# Antibody variants against an Oceanobacillus SunI-like protein

The target is the sublancin immunity protein SunI-like PH domain-containing protein from Oceanobacillus.

Target sequence: MFDVKVIKEEDKIVIKWQLQKIKIPISEIMDVTNDESYAGEDKTANRIGYPYGTTDRIHIKTIKSNYIIYTSIGSVKEKILAFIENQH

Starting antibody Fv, numbered sequentially along each chain: VH: QVQLVQSGAEVKKPGASVKVSCKASGYTFIDYNIHWVRQAPGQGLEWMGRINPEDGDTKYAPRLQDRVTMTRDTSTSTVYMELSSLRSEDTAVYYCARLADSLDDGLFIFAYWGQGTTVTVSS VL: DVVMTQSPLSLPVTLGQPASISCKSSQSVSPGSIHNTLNWFQQRPGQSPRRLIYKISNRASGVPDRFSGSGSGTDFTLKISRVEAEDVGVYYCMQRLRGLYTFGQGTRLEIK

Folding the sequences together gives this model.
Amino acid sequence: MFDVKVIKEEDKIVIKWQLQKIKIPISEIMDVTNDESYAGEDKTANRIGYPYGTTDRIHIKTIKSNYIIYTSIGSVKEKILAFIENQH
Amino acid sequence: QVQLVQSGAEVKKPGASVKVSCKASGYTFIDYNIHWVRQAPGQGLEWMGRINPEDGDTKYAPRLQDRVTMTRDTSTSTVYMELSSLRSEDTAVYYCARLADSLDDGLFIFAYWGQGTTVTVSS
Amino acid sequence: DVVMTQSPLSLPVTLGQPASISCKSSQSVSPGSIHNTLNWFQQRPGQSPRRLIYKISNRASGVPDRFSGSGSGTDFTLKISRVEAEDVGVYYCMQRLRGLYTFGQGTRLEIK
Repeated sequence: MFDVKVIKEEDKIVIKWQLQKIKIPISEIMDVTNDESYAGEDKTANRIGYPYGTTDRIHIKTIKSNYIIYTSIGSVKEKILAFIENQH
Repeated sequence: QVQLVQSGAEVKKPGASVKVSCKASGYTFIDYNIHWVRQAPGQGLEWMGRINPEDGDTKYAPRLQDRVTMTRDTSTSTVYMELSSLRSEDTAVYYCARLADSLDDGLFIFAYWGQGTTVTVSS
Repeated sequence: DVVMTQSPLSLPVTLGQPASISCKSSQSVSPGSIHNTLNWFQQRPGQSPRRLIYKISNRASGVPDRFSGSGSGTDFTLKISRVEAEDVGVYYCMQRLRGLYTFGQGTRLEIK
């Protein structure tokens, strides 16, 4: 029973789920939000994670593409923020 | 609930070093950076740097990078800030601080602060 | 290096009247950039600083709606619509630019 995994590789956030892998350069991130009214409406976003029965929808806006992460792991958004904060 | 508890006041002579501790509780220590901010008497706030407790990675304010060292002990959930070659202008209250838990409470805003540690540098 | 300049440095205000604090940065704040943000903090006498406004205009949790932030580019403003006694303290702007944090000198708000 796997939820998404989020790690940092050099200057990128890497999100893994099943056979999916998304790499997001930290420098390209413009905003990170957690808003239920917003998350389901961005039809153009790249989606990762299982959308049903999960508690969190994390929307990542970048200069290229947007992403929605579905997760029930409460620390995922905090990890993403920490990776952004730790950028040199 | 998140708490940051700092070591007690220090009196030092010019040229010495000081090491201030900040013990974290109420959250997963390695998931959040600890920042250090100081405030000289009658002066404003100055960010000194931060440490990632997971791997020990640090980033320091350019003004202080030659004199500041931050470390951590994951077994005690404690970070340390050491400032060397002390001068009278280093007299200040030193705070450790952590960012907010939630995106809805603010991005990159210091939400949790230690009680402060007074360091006095006098001859 | 970022330089943040606040004005005024001392702000005596009559209870119930508005207050306005200016913050100017040597580095422009780009809209929508998580790597370049402008925030405000309040420090009451004898207390640690507390969060007030993040990303120019968003109130942090627990902050009364009489506080508002505005501005763009290099020029930013914190306003208090009606000053209350509990608002006494020092107010700081802060810019986060690519992981470096720079505070303004602070504005001391006092009741006259």

All structures are modelled, and every effect on binding is a prediction drawn from those models, not a measurement.

## Round 1: heavy L99I

With L99I in heavy CDR3, the antibody is predicted to bind more tightly, and the variant becomes the incumbent, the best design so far. Heavy Leu99 rests against target Glu85, whereas isoleucine makes no lasting target contact. Elsewhere, heavy Asp31 meets target Glu78, heavy Tyr32 hydrogen-bonds to that glutamate, and heavy Arg50 reaches target Asn86. Any benefit therefore seems indirect, perhaps from a repositioning of the loops.

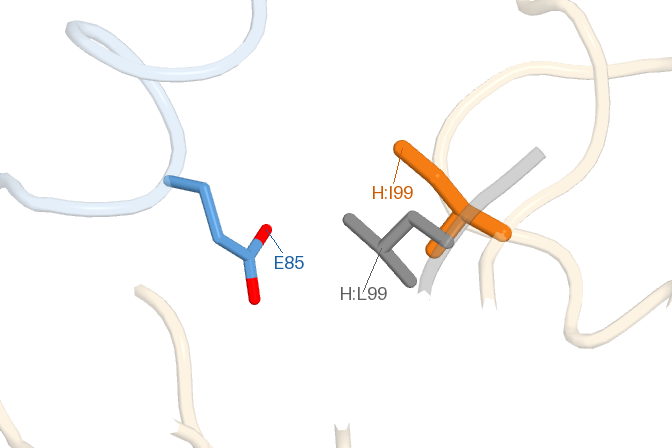
Heavy L99I beside target Glu85, with the old side chain in gray, the new one in orange and the target in blue. Only one of the repeated predictions is pictured each time, with dashes for its possible hydrogen bonds; the discussion ignores those that don't recur across predictions.

## Round 2: heavy S102G

Heavy S102G, also in CDR3, leaves predicted binding about the same, so the incumbent stays. The serine has no stable partner on the target, and glycine only grazes target Lys77 and Glu78. In this background there is apparently little to lose by removing the side chain.

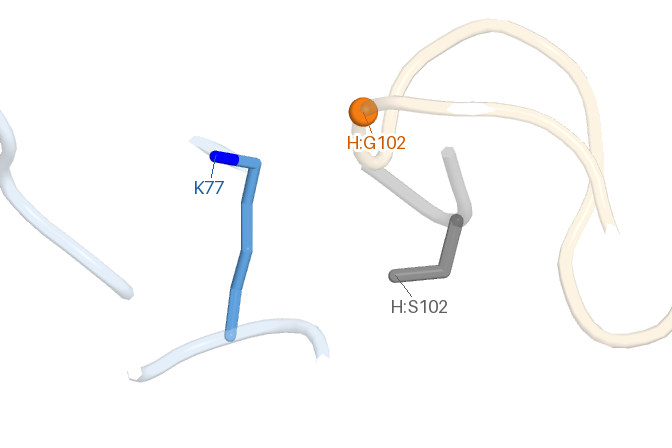
Heavy S102G near target Lys77, with the old binder superimposed on the new pose.

## Round 3: heavy L107Y

The heavy CDR3 change L107Y is predicted to tighten binding and is carried forward. Leucine lies against target Val32 and Leu81. Tyrosine keeps the Leu81 contact and hydrogen-bonds to the Val32 backbone. Heavy Ser102 now bonds to target Glu78 as heavy Asp31 and Tyr32 let go of it, and light Ser33 meets target Met30. The ring, its hydroxyl or these surrounding shifts could each contribute.

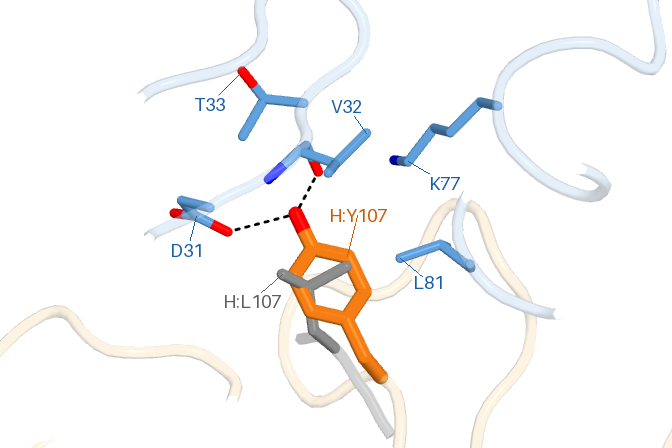
Heavy L107Y with target Asp31, Val32, Thr33, Lys77 and Leu81.

## Round 4: light H35L

A variant carrying H35L in light CDR1 is predicted to bind far more weakly and is set aside. Light His35 sits against target Ile26 and hydrogen-bonds to the backbone of target Ile26 and Ile29. A leucine side chain cannot form such bonds, which may explain the loss. The variant cannot be placed reliably on the target, however, so its contacts are unknown.

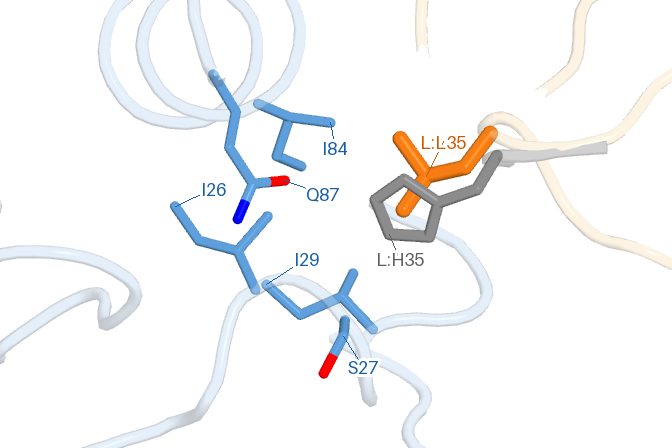
Light H35L superimposed on the earlier design's pose, with target Ile26, Ser27, Ile29, Ile84 and Gln87.

## Round 5: heavy S102A

Heavy S102A weakens predicted binding, and the incumbent keeps its serine. Both residues touch target Glu78 and make a backbone hydrogen bond with target Lys77, but alanine has no hydroxyl to bond with Glu78. Light Ser33 also leaves target Met30. Heavy Tyr32 returns to Glu78 and light Tyr101 bonds to target Glu85, evidently without compensating. Unlike in round 2, the serine now has a partner, which may be why trimming it carries a cost.

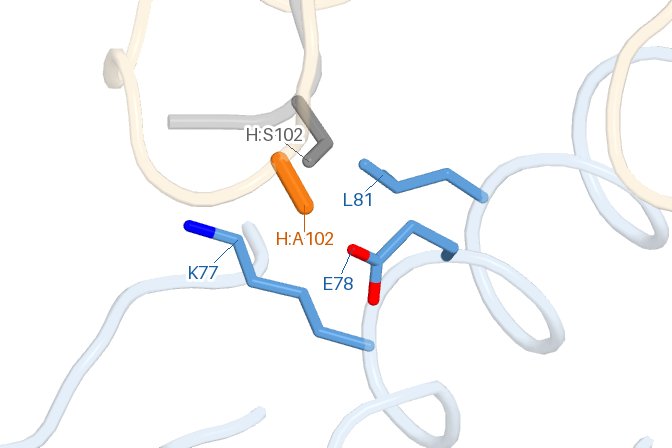
Heavy S102A among target Lys77, Glu78 and Leu81.

## Round 6: heavy F108L

With F108L in heavy CDR3, the antibody is predicted to bind more weakly, so the change is dropped. Phenylalanine covers Leu81, Ile84 and Glu85 on a target helix, while leucine only brushes them. Heavy Ser102 also loses target Glu78, although heavy Ile99 gains contact with Glu85. Hydrophobic character alone seems insufficient without the ring's reach and broad face.

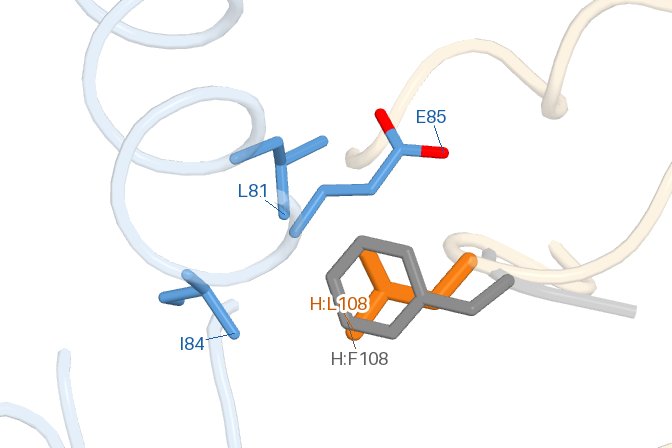
Heavy F108L facing target Leu81, Ile84 and Glu85.

## Round 7: heavy S102Y

Tighter binding is predicted for heavy S102Y, which joins the incumbent. Serine's hydrogen bonds with target Lys77 and Glu78 give way to a ring lying along target Glu78, Leu81 and Ala82, plus a hydrogen bond to Glu85. Heavy Leu103 also meets Glu78, while light Ser33 slips off target Met30. Tyrosine probably suits this helix because it spans successive turns and ends in a donor for the carboxylate.

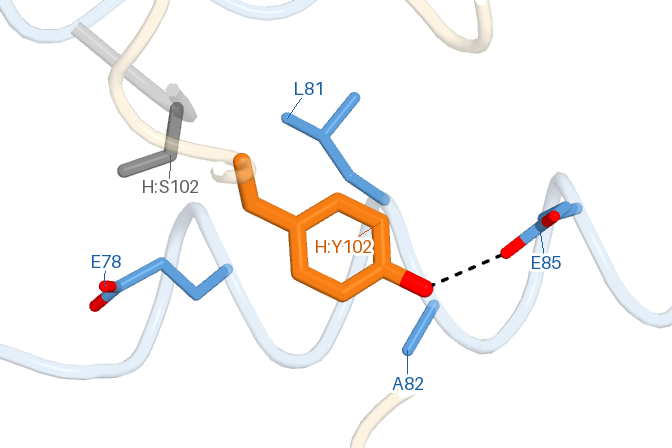
Heavy S102Y alongside target Glu78, Leu81, Ala82 and Glu85.

## Round 8: light H35Y

The light H35Y variant is predicted to bind much more weakly, and the incumbent stands. Tyrosine touches more of the target than histidine does, reaching Ile26, Ile29, Ile84 and His88. It keeps the hydrogen bond to the Ile26 backbone but loses the one to Ile29, and heavy Asp57 no longer rests against target His88. Added surface appears to be a poor substitute for histidine's bonding geometry.

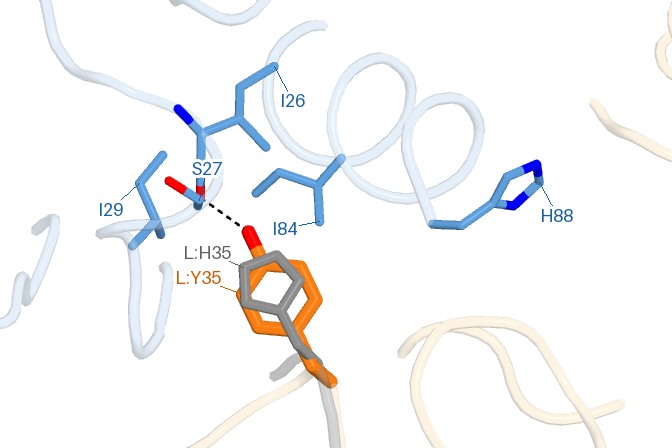
Light H35Y with target Ile26, Ser27, Ile29, Ile84 and His88.

## Round 9: heavy F108E

Predicted binding falls sharply with heavy F108E, which is discarded. Glutamate holds none of the ring's contacts with target Leu81, Ile84 and Glu85. That last residue gains a salt bridge to light Arg96, but loses its hydrogen bonds to heavy His35 and Tyr102 and its contact with heavy Asn33. A negative charge is probably unwelcome beside both a hydrophobic patch and another carboxylate.

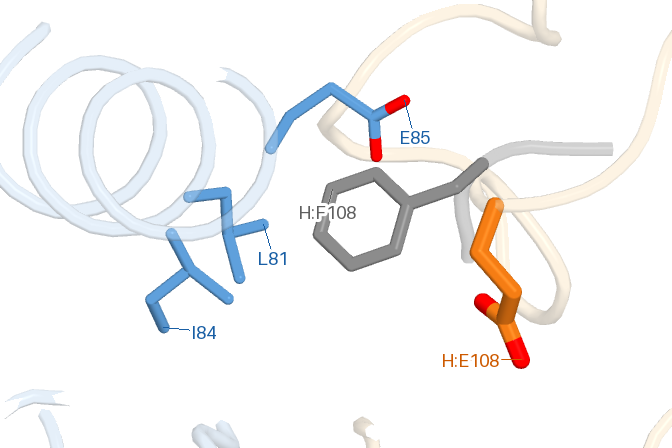
Heavy F108E opposite target Leu81, Ile84 and Glu85.

## Round 10: light I34F

Light I34F, in CDR1, gives a variant predicted to bind more weakly, so isoleucine stays. Both residues make a main-chain hydrogen bond to the backbone of target Met30 and touch Met30 and Ile84. Phenylalanine additionally reaches target Ile29, Asp31, Val32 and Leu81. These contacts do not explain the decline.

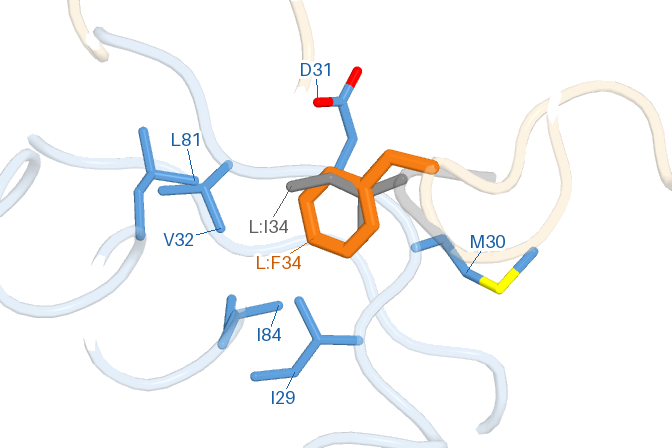
Light I34F among target Ile29, Met30, Asp31, Val32, Leu81 and Ile84.

## Round 11: light H35M

Far weaker binding is predicted for light H35M, and the change is not kept. Methionine leans on target Ile84 and makes neither of histidine's bonds to the backbone of target Ile26 and Ile29. Heavy Asp57 also loses its hold on target His88. Together with leucine and tyrosine, this suggests that the position needs a compact polar ring able to engage both backbone sites.

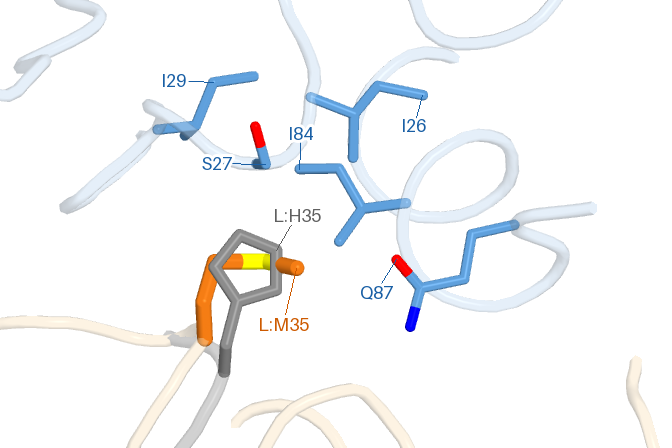
Light H35M with target Ile26, Ser27, Ile29, Ile84 and Gln87.

## Round 12: light R96Y

With R96Y in light CDR3, the antibody is predicted to bind about as tightly as before, and the incumbent is unchanged. Arginine only skims target Glu85, and tyrosine finds no consistent target contact. The positive charge seems to contribute little from this marginal position.

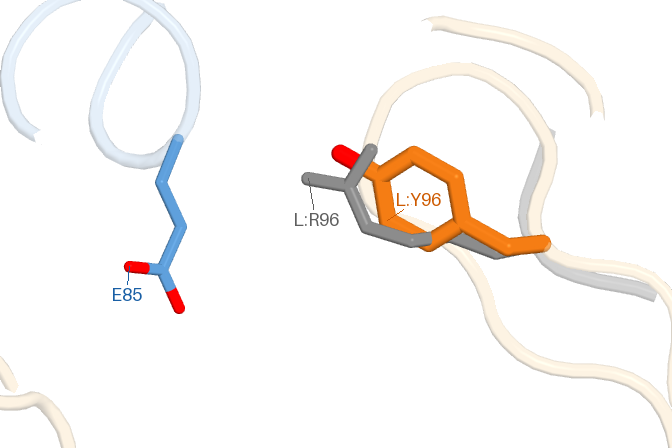
Light R96Y near target Glu85.

## Round 13: heavy Y102H

Heavy Y102H is predicted to weaken binding, so tyrosine remains. Histidine touches and hydrogen-bonds with target Lys77 and Glu78, giving up tyrosine's contacts with Leu81 and Ala82 and its bond to Glu85. Heavy Tyr32 replaces heavy Leu103 against Glu78, and heavy Arg50 engages target Asn86 and the Glu85 backbone. Reaching along the helix appears to be worth more than these new interactions.

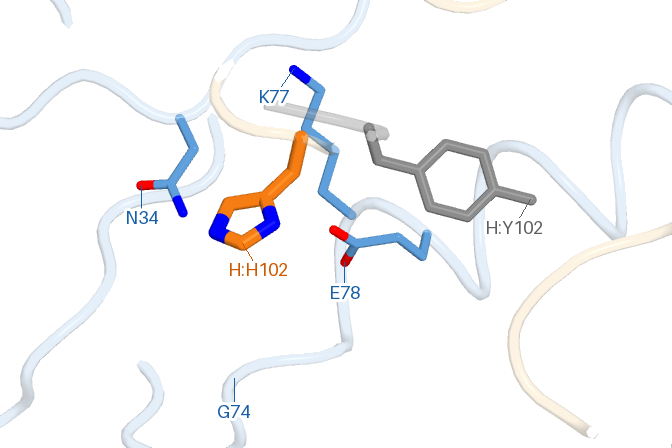
Heavy Y102H with target Asn34, Gly74, Lys77 and Glu78, the old binder superimposed on the new pose.

## Round 14: heavy Y107W

The heavy Y107W variant is predicted to bind more weakly and does not replace the incumbent. Tryptophan keeps target Leu81 and adds Ile84, but lacks the bonds that tyrosine now makes to target Asp31 and the Val32 backbone. Heavy Phe108 loses target Leu81 and Ile84, and heavy Tyr102 loses its bond to target Glu85. The larger ring may be crowding its neighbours out of useful positions.

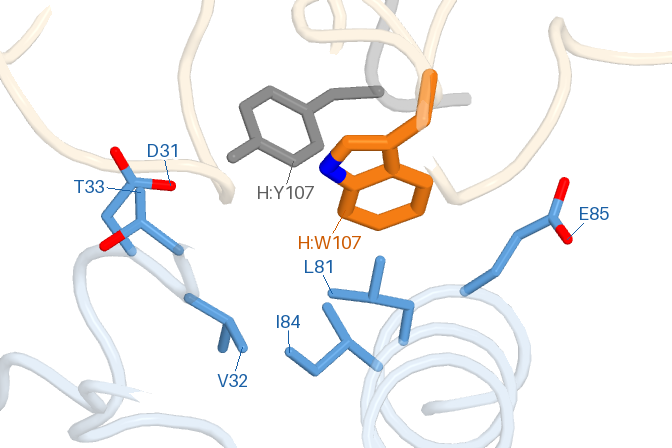
Heavy Y107W among target Asp31, Val32, Thr33, Leu81, Ile84 and Glu85.

## Round 15: heavy D57E

Predicted binding is essentially unchanged by D57E in heavy CDR2, and aspartate is retained. Heavy Asp57 lies against target His88 and hydrogen-bonds to it, whereas the longer glutamate makes only glancing contact with target Asn86 and His88. This bond at the end of the target chain therefore looks dispensable.

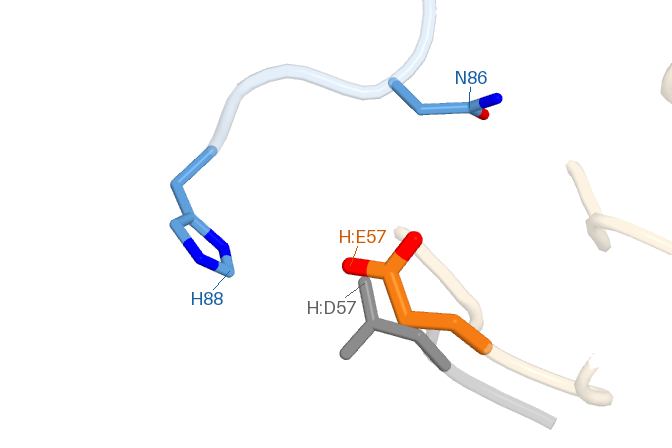
Heavy D57E beside target Asn86 and His88.

## Round 16: heavy Y107F and light S33N

With heavy Y107F and light S33N together, the antibody is predicted to bind more tightly, and both changes enter the incumbent. Heavy Phe107 stays against target Leu81 but, lacking a hydroxyl, gives up the bonds to target Asp31 and the Val32 backbone. In light CDR1, Asn33 settles against target Met30, which serine only grazes. Neither change is tested alone, so neither can take the credit, though tyrosine's bonds appear unnecessary in this combination.

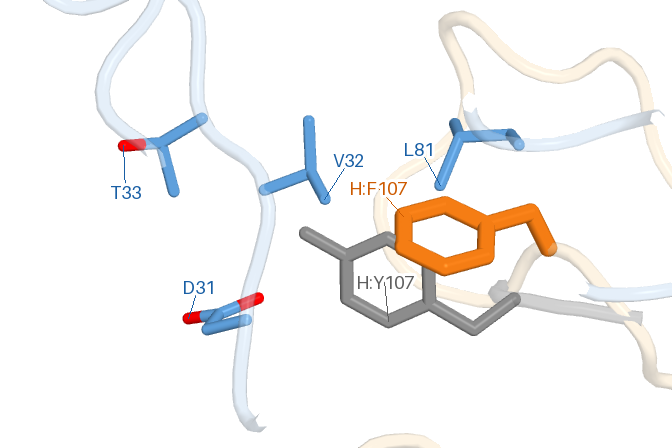
Heavy Y107F with target Asp31, Val32, Thr33 and Leu81.

## The design with heavy L99I, S102Y, L107F and light S33N

The round 16 variant ranks highest in the series and is predicted to bind far more tightly than the starting antibody. Its interface is modelled with confidence.

Final sequence: VH: QVQLVQSGAEVKKPGASVKVSCKASGYTFIDYNIHWVRQAPGQGLEWMGRINPEDGDTKYAPRLQDRVTMTRDTSTSTVYMELSSLRSEDTAVYYCARIADYLDDGFFIFAYWGQGTTVTVSS VL: DVVMTQSPLSLPVTLGQPASISCKSSQSVSPGNIHNTLNWFQQRPGQSPRRLIYKISNRASGVPDRFSGSGSGTDFTLKISRVEAEDVGVYYCMQRLRGLYTFGQGTRLEIK

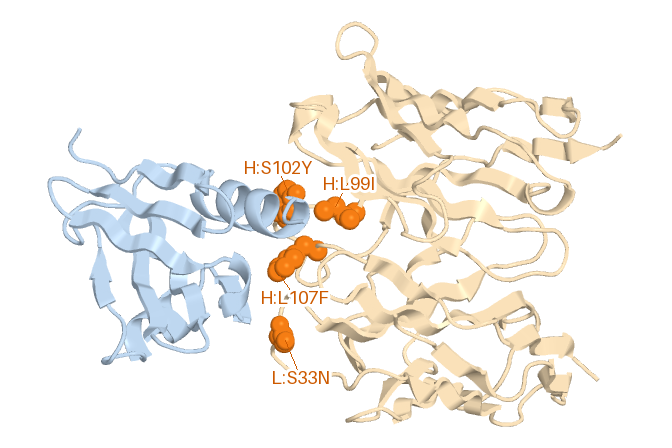
The whole final complex, with the target in pale blue, the binder in pale orange and side chains that differ from the start as orange spheres.

## What this target wants from a binder

The predictions favor aromatic side chains from heavy CDR3 along the target helix that carries Glu78, Leu81, Ile84 and Glu85. Heavy position 102 does best with tyrosine, which spans the helix and bonds to Glu85, and heavy 108 with phenylalanine. Heavy 107 favors a single aromatic ring against target Leu81, either tyrosine or, together with light Asn33, phenylalanine. Isoleucine is preferred to leucine at heavy 99, apparently for indirect reasons. Heavy Asn33, His35, Arg50 and Asn52 supply polar partners around target Glu85 and Asn86, although no variant tests them.

On the light chain, the predictions strongly favor His35, bonded to the backbone of target Ile26 and Ile29. Beside it, light Ile34 pairs with the backbone of target Met30 and touches Ile84. Light 96 and heavy 57 tolerate the substitutions tried.

The changes to avoid most, by predicted binding, are replacing light His35 and placing an acid at heavy 108. Smaller penalties come from shortening heavy Tyr102 or Phe108, and from oversized side chains such as tryptophan at heavy 107 or phenylalanine at light 34. Touching more of the target does not by itself bring tighter predicted binding.